# Fitting a minibinder to a LysR substrate-binding domain

The binder covered a largely hydrophobic surface of a LysR substrate-binding domain-containing protein from Gammaproteobacteria, formed by the target's N-terminal loop and strand and several helices.

Target sequence: LLHLKIILLKKPLRTALCNKATEPLIFLLPRNHPLAKYDRIPVKALHGIDFIIPAAEQSNTLHNTILEFTKTHGIDLNIVQKADSILLNINSIGSGLGCTILPAYVAPLGVSNTVVRPLDVELPSLDLFVSYRKNTESVGVKRFIDQLNKVFHLDKNLD

Starting binder, 70 residues: MSEAEQLGKRIMRSGSPRILVVGLIVYIQLVNESPNPEEIREGFKKAFEKDKGFIKDEEMKEIFKEILNQ

The two are predicted to dock like this:
């Protein structure tokens, strides 16, 4: 197995060779949710909504970033599910279970019943890291990294 | 059809190099997250074999094939 990993961090860590980009977060909700009628959702309107949070065990940074955001803005979410994967999270939004916050790159992968809406405050950003085995590259991994650089404008991180 | 295969199908049928790259990112994350990574691999492989014809960029098609076989 190749050691190709995608890692989301709030702040860059100094470790192995990897490529990184800053990735904004987005607010996703069911198309028929009452908040979907806003072009830009007041952040205070998030108070008390049913929310699906990415589980800390799967992404501690994303989980904690969402909680810090809610604390900063004085809102409490009604956590109805802790999603163990991005797939479970997306599908739960599509079935109308609640709203979520995920990295922006997920938006094109959403199901037909979901929409993205901006808030009246800025959502935080995370760093997207691509980590791979140093000095051992398959042709496919190298070609994939080249395509990533085109899409995400990744910077090589030599720290 | 598994949920992984359904997602893989949406990715393959997009015809977009950008969505294909994002799809591989999500695939890698799902394999790393899942308690059953072979279910994720199998679903995406099935989607690729069924719908790879929607991928017009031969380089992206080869990248998908190689990553899915890891």
């Amino acid at each position: 197995l190749l050691h190709l990993k995608i890692i989301l961090l709030k702040k860059p860590l100094r470790t192995a060779l990897c490529n990184k980009a800053t990735e904004p977060l987005i607010f996703l909700l069911p198309r028929n949710h009452p908040l979907a009628k806003y072009d830009r959702i007041p952040v205070k309107a998030l108070h008390g909504i049913d929310f699906i949070i990415p589980a800390a065990e799967q992404s501690n940074t994303l989980h904690n970033t969402i909680l810090e955001f809610t604390k900063t803005h004085g809102i409490d979410l009604n956590i109805v599910q802790k999603a163990d994967s991005i797939l479970l999270n997306i599908n739960s939004i599509g079935s109308g279970l609640g709203c979520t916050i995920l990295p922006a790159y997920v938006a094109p992968l959403g199901v037909s019943n979901t929409v993205v809406r901006p808030l009246d405050v800025e959502l935080p950003s995370l760093d997207l890291f691509v980590s791979y085995r140093k000095n051992t590259e398959s042709v496919g991994v190298k070609r994939f990294i080249d395509q990533l650089n085109k899409v995400f404008h990744l910077d090589k991180n030599l720290d | 059809m598994s949920e992984a295969e359904q997602l893989g199908k949406r990715i393959m049928r997009s015809g977009s190099p950008r969505i294909l790259v994002v799809g591989l990112i999500v695939y890698i994350q799902l394999v790393n997250e899942s308690p059953n990574p072979e279910e994720i691999r199998e679903g995406f492989k099935k989607a690729f074999e069924k719908d790879k014809g929607f991928i017009k960029d031969e380089e992206m098609k080869e990248i998908f094939k190689e990553i899915l076989n890891q």

The binder's helix 2 lay across target Ile6, Tyr105, Phe144, Leu148 and Phe152. Helix 1 reached target Leu87 and Leu109, while helix 4 ran beside target Gly140 to Gln147.

Nothing here was measured: the structures were predicted, and each mutation's effect was inferred from a computed assessment of the interface. Every candidate was made from, and compared with, the best design so far, called the parent sequence. All mutations were in the binder.

## Candidate 1: helices 2 and 4

The mutations were Val21 to Lys, Glu59 to Gln and Glu62 to Asp. Val21 had rested on target Leu148 and Val151, Glu59 had formed a salt bridge with target Arg143, and Glu62 had grazed that arginine.

The calculation strongly disfavored this combination. Lys21 and Gln59 hydrogen-bonded to target Gln147, and Asp62 took over the salt bridge. Lys21 left target Leu148, so trading hydrophobic packing for a charge may have been costly, although no mutation was isolated.

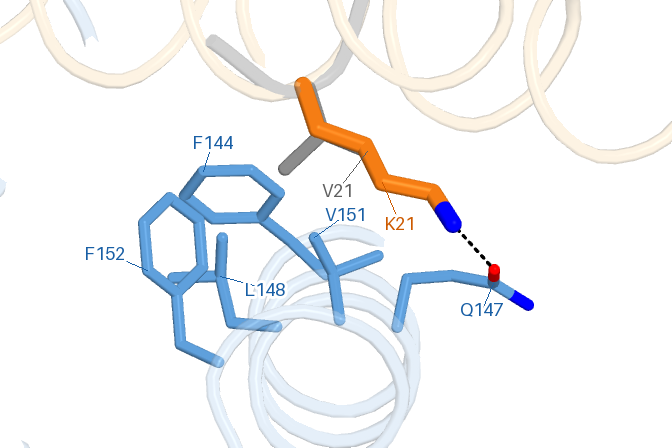
Val21 to Lys beside target Gln147, Leu148 and Val151, with the old side chain gray, the new one orange and target residues blue. Dashes in these pictures mark polar contacts in a single prediction; the description keeps to bonds found in a majority of the models.

## Candidate 2: helices 1 and 4 and the tail

Ala4 to Trp, Ile63 to Tyr and Gln70 to Val came together. Ile63 had packed against target Arg143 and Phe144, while Ala4 only brushed target Leu87 and Gln70 lay loosely near target Leu2 and Val141.

Predicted binding was greatly diminished, and the binder could not be placed reliably. Tyrosine may have been too bulky for the close packing at position 63, but no dependable contacts were available to check this.

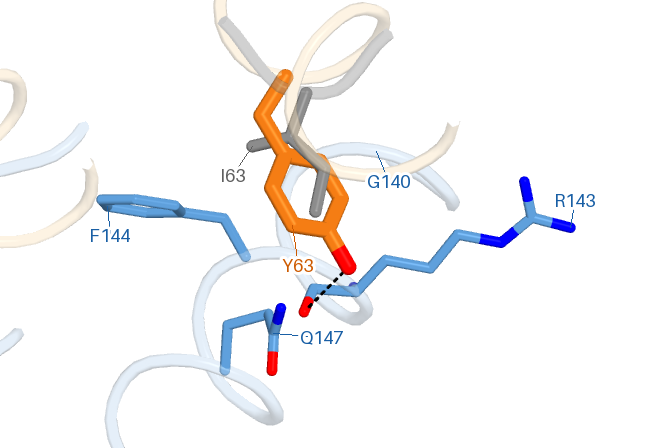
Ile63 to Tyr near target Arg143 and Phe144.

## Candidate 3: helices 1 and 2 and the tail

This candidate combined Ile11 to Val, Val21 to Ile and Gln70 to Ala. Ile11 had leaned on target Leu109, Val21 on target Leu148 and Val151, and Gln70 had made only glancing contacts.

The set was predicted to be neutral and was not kept. Ile21 additionally reached target Phe144 and Gln147, Ala70 met target Leu2, and Val11 withdrew from target Leu109. Gains and losses may have cancelled.

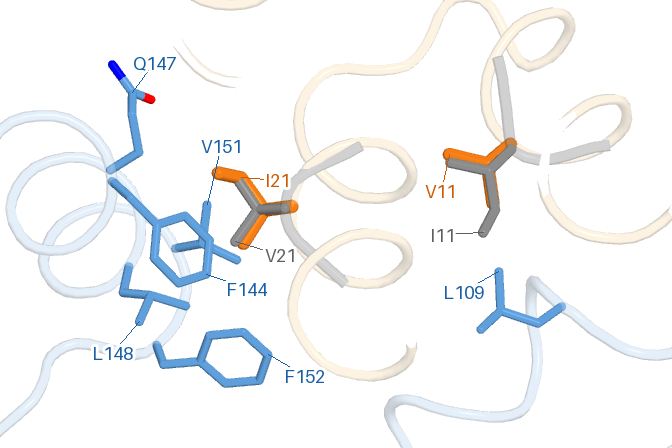
Val21 to Ile and Ile11 to Val, with target Leu109, Phe144, Leu148 and Val151.

## Candidate 4: helix 2

Glu33 to Gln was the only mutation. The glutamate had lain against target Gln58 and hydrogen-bonded to the backbone of target Ile86.

It was favored by the calculation and entered the parent sequence. Gln33 kept the Gln58 contact without the hydrogen bond, and binder Gln29 gained packing on target Ile86. A neutral amide may have been easier to accommodate than a carboxylate, particularly with the target's acidic Asp84 nearby.

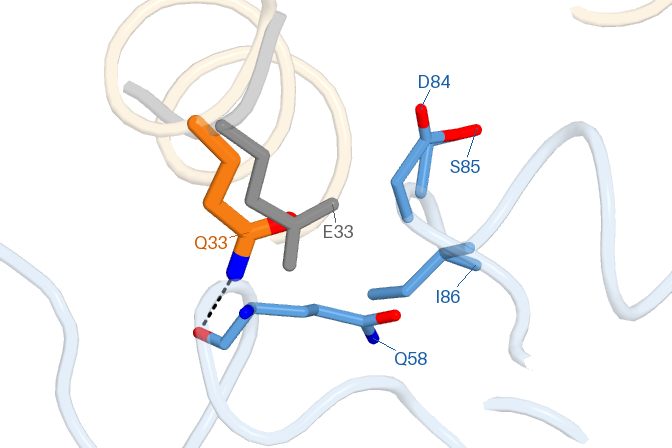
Glu33 to Gln beside target Gln58, Asp84 and Ile86.

## Candidate 5: helix 2 and the tail

Gln33 to Glu was paired with Gln70 to Leu. In the parent sequence, Gln33 contacted target Gln58 and Gln70 hydrogen-bonded to target Ser138.

Predicted binding was essentially unchanged, so the parent sequence stayed. Glu33 remained against Gln58, and Leu70 settled on target Leu2. Since glutamate alone had fared worse than glutamine, the new hydrophobic contact may have offset its return.

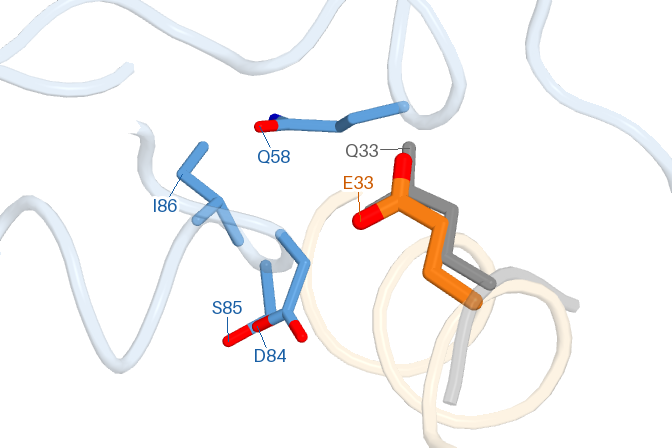
Gln33 to Glu among target Gln58, Asp84, Ser85 and Ile86.

## Candidate 6: helices 2 and 3

Here the mutations were Gln29 to Arg, Val31 to Ile and Ile40 to Leu. Gln29 had packed on target Ile6 and Ile86 and hydrogen-bonded to target Tyr105; the other two had no lasting target contacts.

Together they were predicted to be deleterious. Arg29 reached the target's Ile6 backbone and Leu8 but left Tyr105 and Ile86. Ile31 grazed target Leu1, and Leu40 stayed clear. Binder contacts with target Leu87, Asn91 and Leu109 also lapsed, suggesting that the longer arginine or its companions had shifted the fit.

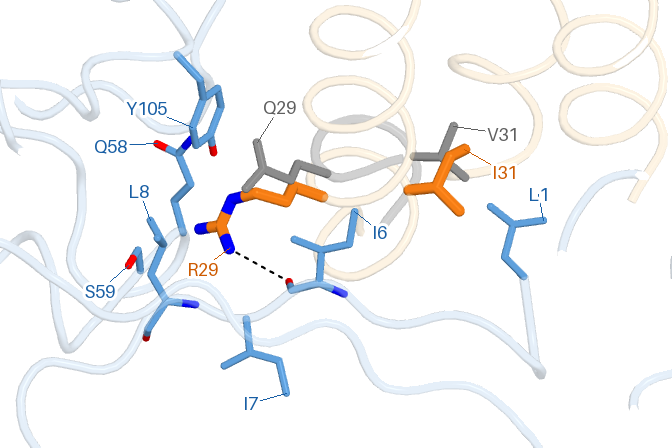
Gln29 to Arg and Val31 to Ile, with target Leu1, Ile6, Leu8 and Tyr105.

## Candidate 7: helix 2

Arg18 to Tyr replaced a long, charged side chain that had rested on target Val151.

The mutation was predicted to be neutral and was left behind. The ring covered target Pro108 as well as Val151, apparently an adequate substitute for the arginine but no better.

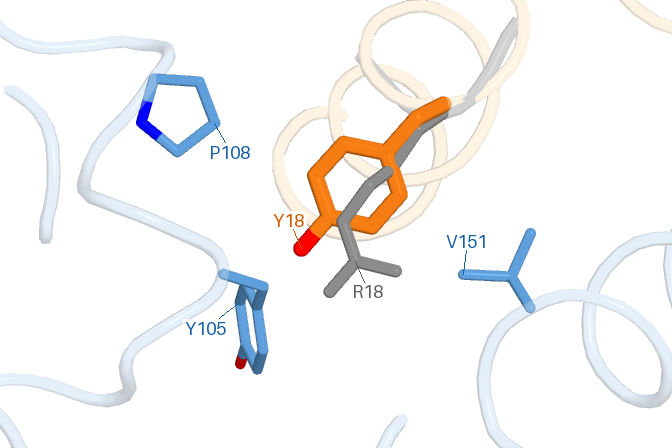
Arg18 to Tyr beside target Pro108 and Val151.

## Candidate 8: helices 2 and 4

Gln29 to Arg was now joined by Glu59 to Phe. Gln29 had bridged target Ile6, Ile86 and Tyr105, and Glu59 had paired with target Arg143.

The pair was predicted to diminish binding sharply. Arg29 contacted target Ile6 and Leu8 and kept the Tyr105 hydrogen bond, but again left Ile86. Phe59 lay on target Arg143 and Gln147, and both binder Glu59 and Glu66 lost their salt bridges to Arg143. Leaving that charge unpartnered may have added to any cost of Arg29.

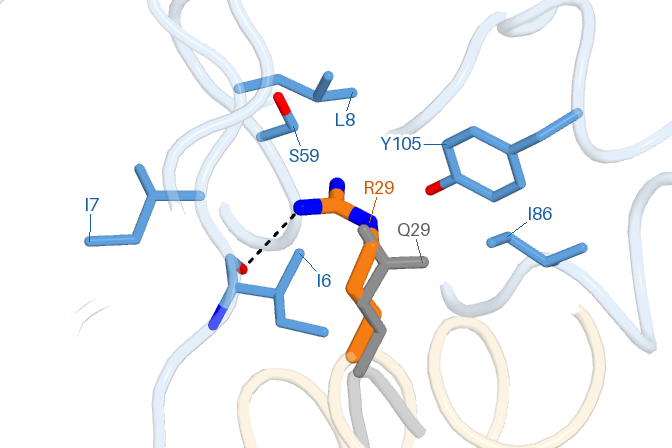
Gln29 to Arg among target Ile6, Leu8, Ile86 and Tyr105.

## Candidate 9: helices 2 and 4

Gln33 to Glu came with Glu59 to Asp. The original residues had engaged target Gln58 and Arg143, respectively.

The calculation disfavored this candidate. Glu33 hydrogen-bonded to target Gln58 and the Ile86 backbone, while the shorter Asp59 scarcely reached Arg143 and binder Glu66 lost its salt bridge. Undoing the earlier gain at position 33 could have been enough to explain the decline.

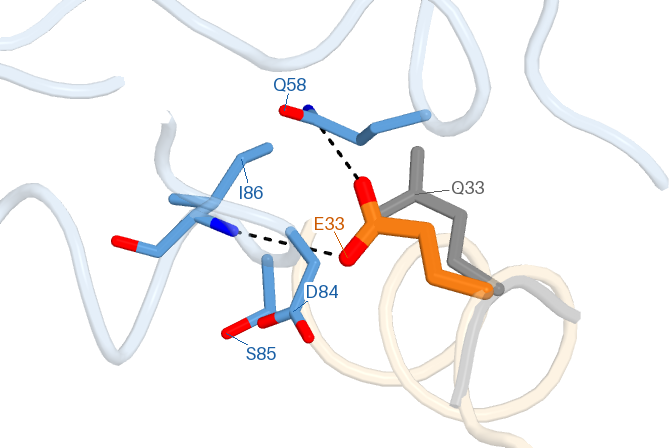
Gln33 to Glu near target Gln58 and Ile86.

## Candidate 10: helix 2

Arg18 to Leu put a branched hydrophobic residue where arginine had lain against target Val151.

This mutation was predicted to diminish binding. Leu18 only skimmed target Pro108 and Val151. Given that tyrosine had been tolerated, reach probably mattered more here than charge.

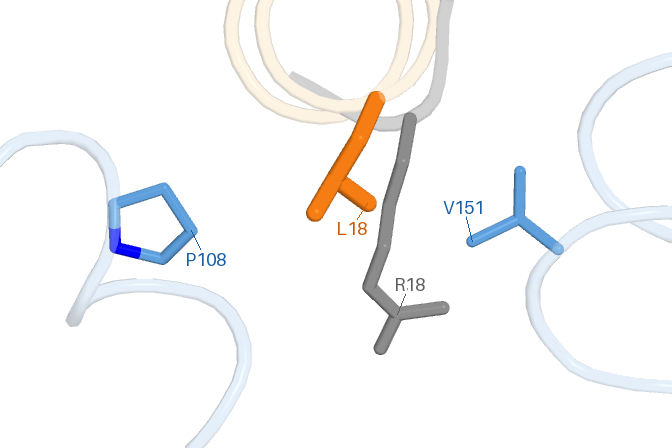
Arg18 to Leu with target Pro108 and Val151.

## Candidate 11: helices 2 and 4

Arg18 to Phe and Ile67 to Tyr introduced rings at positions that had touched target Val151 and Val141, respectively.

The prediction was a deleterious effect. Phe18 covered target Pro108 and Val151, much as tyrosine had. Tyr67 moved onto target Phe144, while binder Ile28 lost target Leu4 and binder Glu66 lost target Gly140 and Arg143. Crowding at position 67 was the likelier cause, though it was not tested alone.

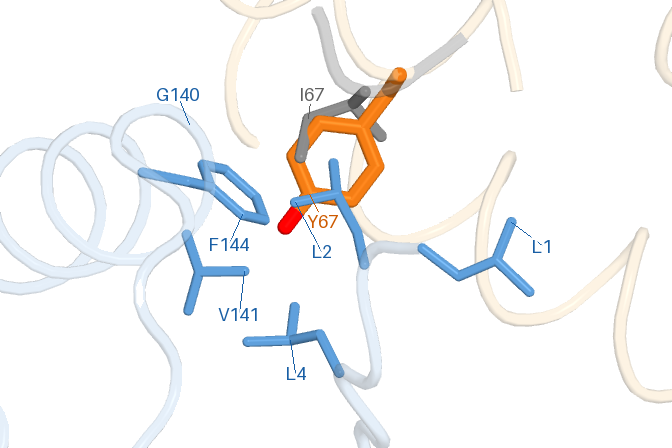
Ile67 to Tyr near target Leu4, Val141 and Phe144.

## Candidate 12: helices 1 and 2

Ser14 to Lys accompanied Val22 to Lys. Ser14 had made no consistent target contact, whereas Val22 had packed against target Tyr105, Leu109 and Phe152.

The pair was predicted to boost binding and was carried forward. Lys14 hydrogen-bonded to the backbone of target Pro108, and Lys22 lay along target Tyr105, Pro108 and Phe152. Lysine's length probably allowed one to reach a backbone carbonyl and the other to pack through its hydrocarbon stem. Their contributions could not be separated.

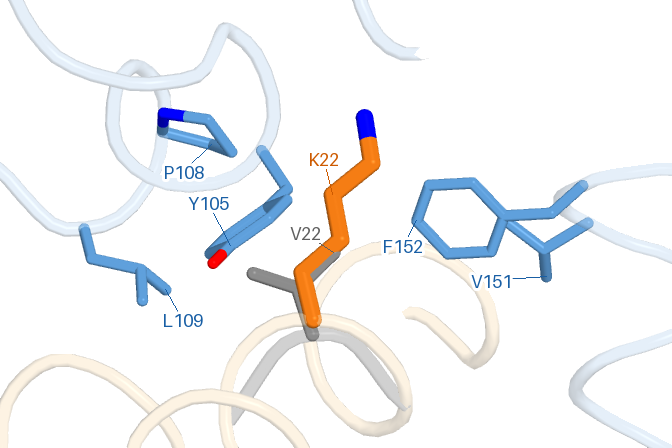
Val22 to Lys beside target Tyr105, Pro108, Leu109 and Phe152.

## Candidate 13: helix 1

Leu7 to Trp and Ile11 to Val altered the residues resting on target Leu87 and Leu109, respectively.

Both were dropped, as the calculation disfavored the pair. Trp7 spread across target Leu87, Ile90 and Leu109, while Val11 hardly met Leu109. The broader coverage may not have repaid the packing lost at position 11, or the large ring may have fitted awkwardly.

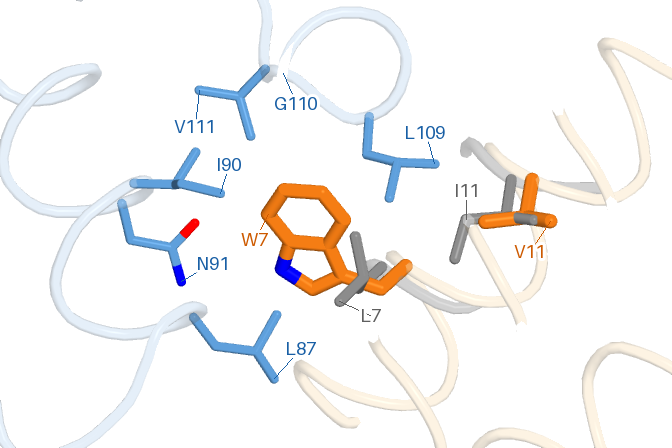
Leu7 to Trp and Ile11 to Val, with target Leu87, Ile90 and Leu109.

## Candidate 14: helix 2

Asn32 to Gln lengthened an amide that had hydrogen-bonded to the backbone of target Leu4.

The predicted effect was neutral, and the parent sequence was retained. Gln32 packed against target Lys5 and bonded to the Ile6 backbone instead, seemingly an even exchange. Binder Glu59 lost its salt bridge without evident penalty.

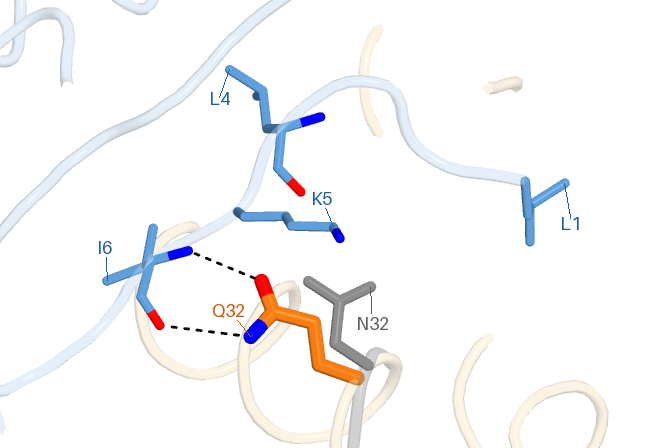
Asn32 to Gln along target Leu4, Lys5 and Ile6.

## Candidate 15: helix 2

The mutations were Val26 to Leu and Gln29 to Phe. Both old residues had packed on target Ile86 and Tyr105. Val26 also met target Leu109, while Gln29 touched target Ile6 and hydrogen-bonded to Tyr105.

This candidate was predicted to be highly deleterious. Leu26 lost Ile86, and Phe29 kept only that contact. Binder Lys14 and Asn32 also lost their backbone hydrogen bonds. The added bulk may have unseated the helix, and phenylalanine could not replace the amide's hydrogen bond.

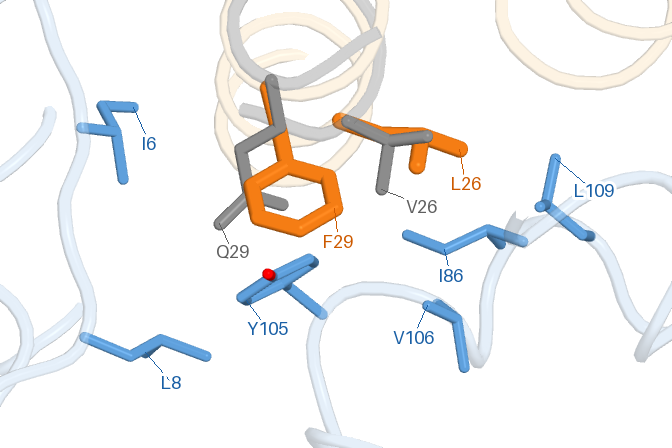
Gln29 to Phe and Val26 to Leu among target Ile6, Ile86, Tyr105 and Leu109.

## Candidate 16: helices 2 and 4

Gly23 to Glu was combined with Ile67 to Thr. Gly23 had barely met target Leu109, and Ile67 had sat against target Val141 and Phe144.

The calculation disfavored them heavily and gave no trustworthy binding arrangement. A charged side chain may not have fitted where glycine had been, or threonine may have been too polar for its neighbors; the cause remained unresolved.

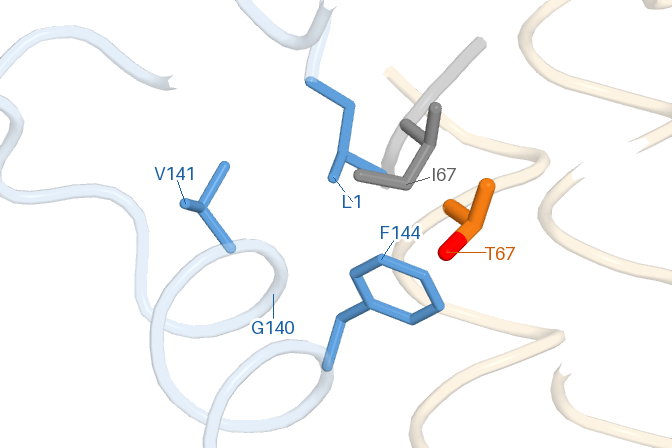
Ile67 to Thr near target Val141 and Phe144.

## Candidate 17: helix 4

Glu62 to Thr and Ile67 to Ala shortened two side chains. Glu62 had brushed target Arg143, and Ile67 had packed on target Val141 and Phe144.

Predicted binding hardly changed, and neither mutation was kept. Thr62 lay against Arg143 and Ala67 against target Leu1, although binder Asn32 and Gln70 lost hydrogen bonds. Position 67 evidently tolerated a small residue in this setting, so lost bulk alone was unlikely to explain the previous candidate.

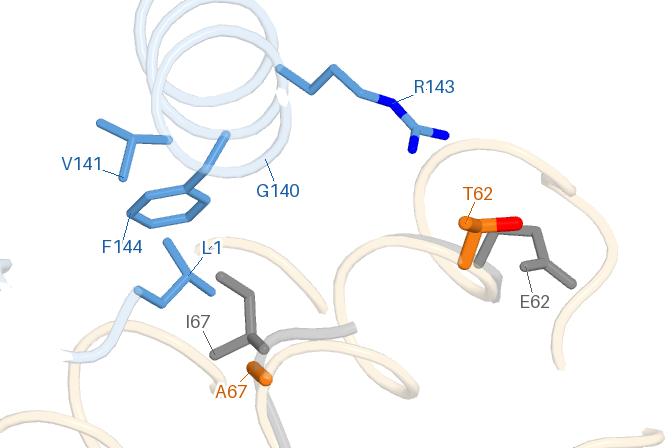
Ile67 to Ala and Glu62 to Thr, with target Leu1, Val141, Arg143 and Phe144.

## Candidate 18: helices 1 and 2

Glu3 to Pro, Ile25 to Val and Asn32 to Gln were introduced together. Glu3 had hydrogen-bonded to target Asn91 and Asn32 to the target's Leu4 backbone. Ile25 had nestled among target Ile6, Tyr105, Leu148 and Phe152.

The combination was predicted to be beneficial and was adopted. Pro3 only grazed target Leu87 and Asn91, Val25 kept its partners except Leu148, and Gln32 again engaged target Lys5 and the Ile6 backbone. The contacts did not clearly explain the gain. Since Gln32 alone had been neutral, valine may have let helix 2 seat more comfortably, or proline may have steadied the start of helix 1.

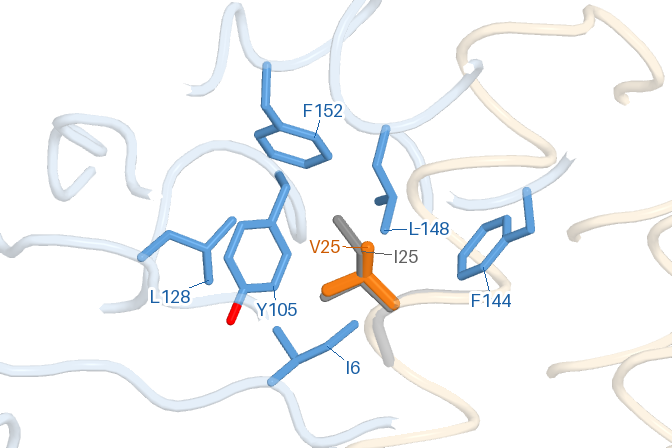
Ile25 to Val among target Ile6, Tyr105, Leu148 and Phe152.

## The final design and the target's preferences

Candidate 18 was the best overall, with a confidently modelled interface and a large predicted improvement over the start. It carried Glu3 to Pro, Ser14 to Lys, Val22 to Lys, Ile25 to Val, Asn32 to Gln and Glu33 to Gln.

Final binder: MSPAEQLGKRIMRKGSPRILVKGLVVYIQLVQQSPNPEEIREGFKKAFEKDKGFIKDEEMKEIFKEILNQ

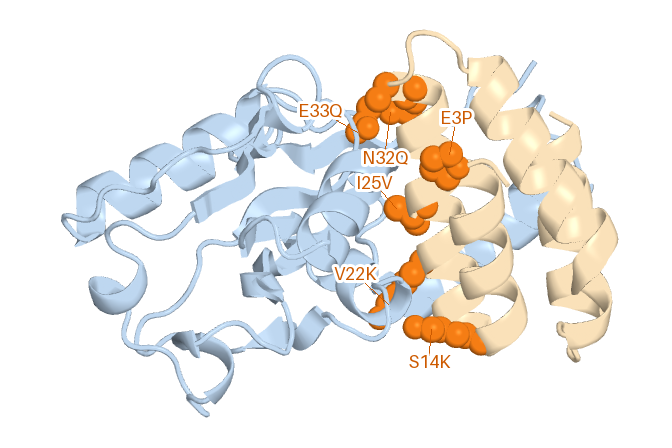
The final complex, with the target pale blue, the binder pale orange and side chains that differ from the start as orange spheres.

The predictions favored compact hydrophobic residues along helix 2. Binder Val21, Leu24, Val25, Val26 and Ile28 carried the central interface across target Ile6, Tyr105, Phe144 and Leu148. On the flanks, binder Leu7 and Leu30 covered target Leu87, and Ile63 and Ile67 met target Phe144.

Around that core, the calculation preferred long side chains: lysines at binder positions 14 and 22 as a pair, and arginine or tyrosine at 18, near target Pro108 and Val151. Neutral amides suited binder position 29 by target Tyr105, 32 by the target's N-terminal strand, and 33 by target Gln58. The salt bridge from binder Glu59 to target Arg143 appeared dispensable, although every candidate that replaced Glu59 fared worse.

The clearest residues to avoid were leucine at binder position 18 and glutamate at 33, each compared in isolation. Candidates with several mutations gave more tentative predicted warnings against replacing Gln29, adding charge at 21 or 23, enlarging Val26, and placing large rings at 7, 63 or 67.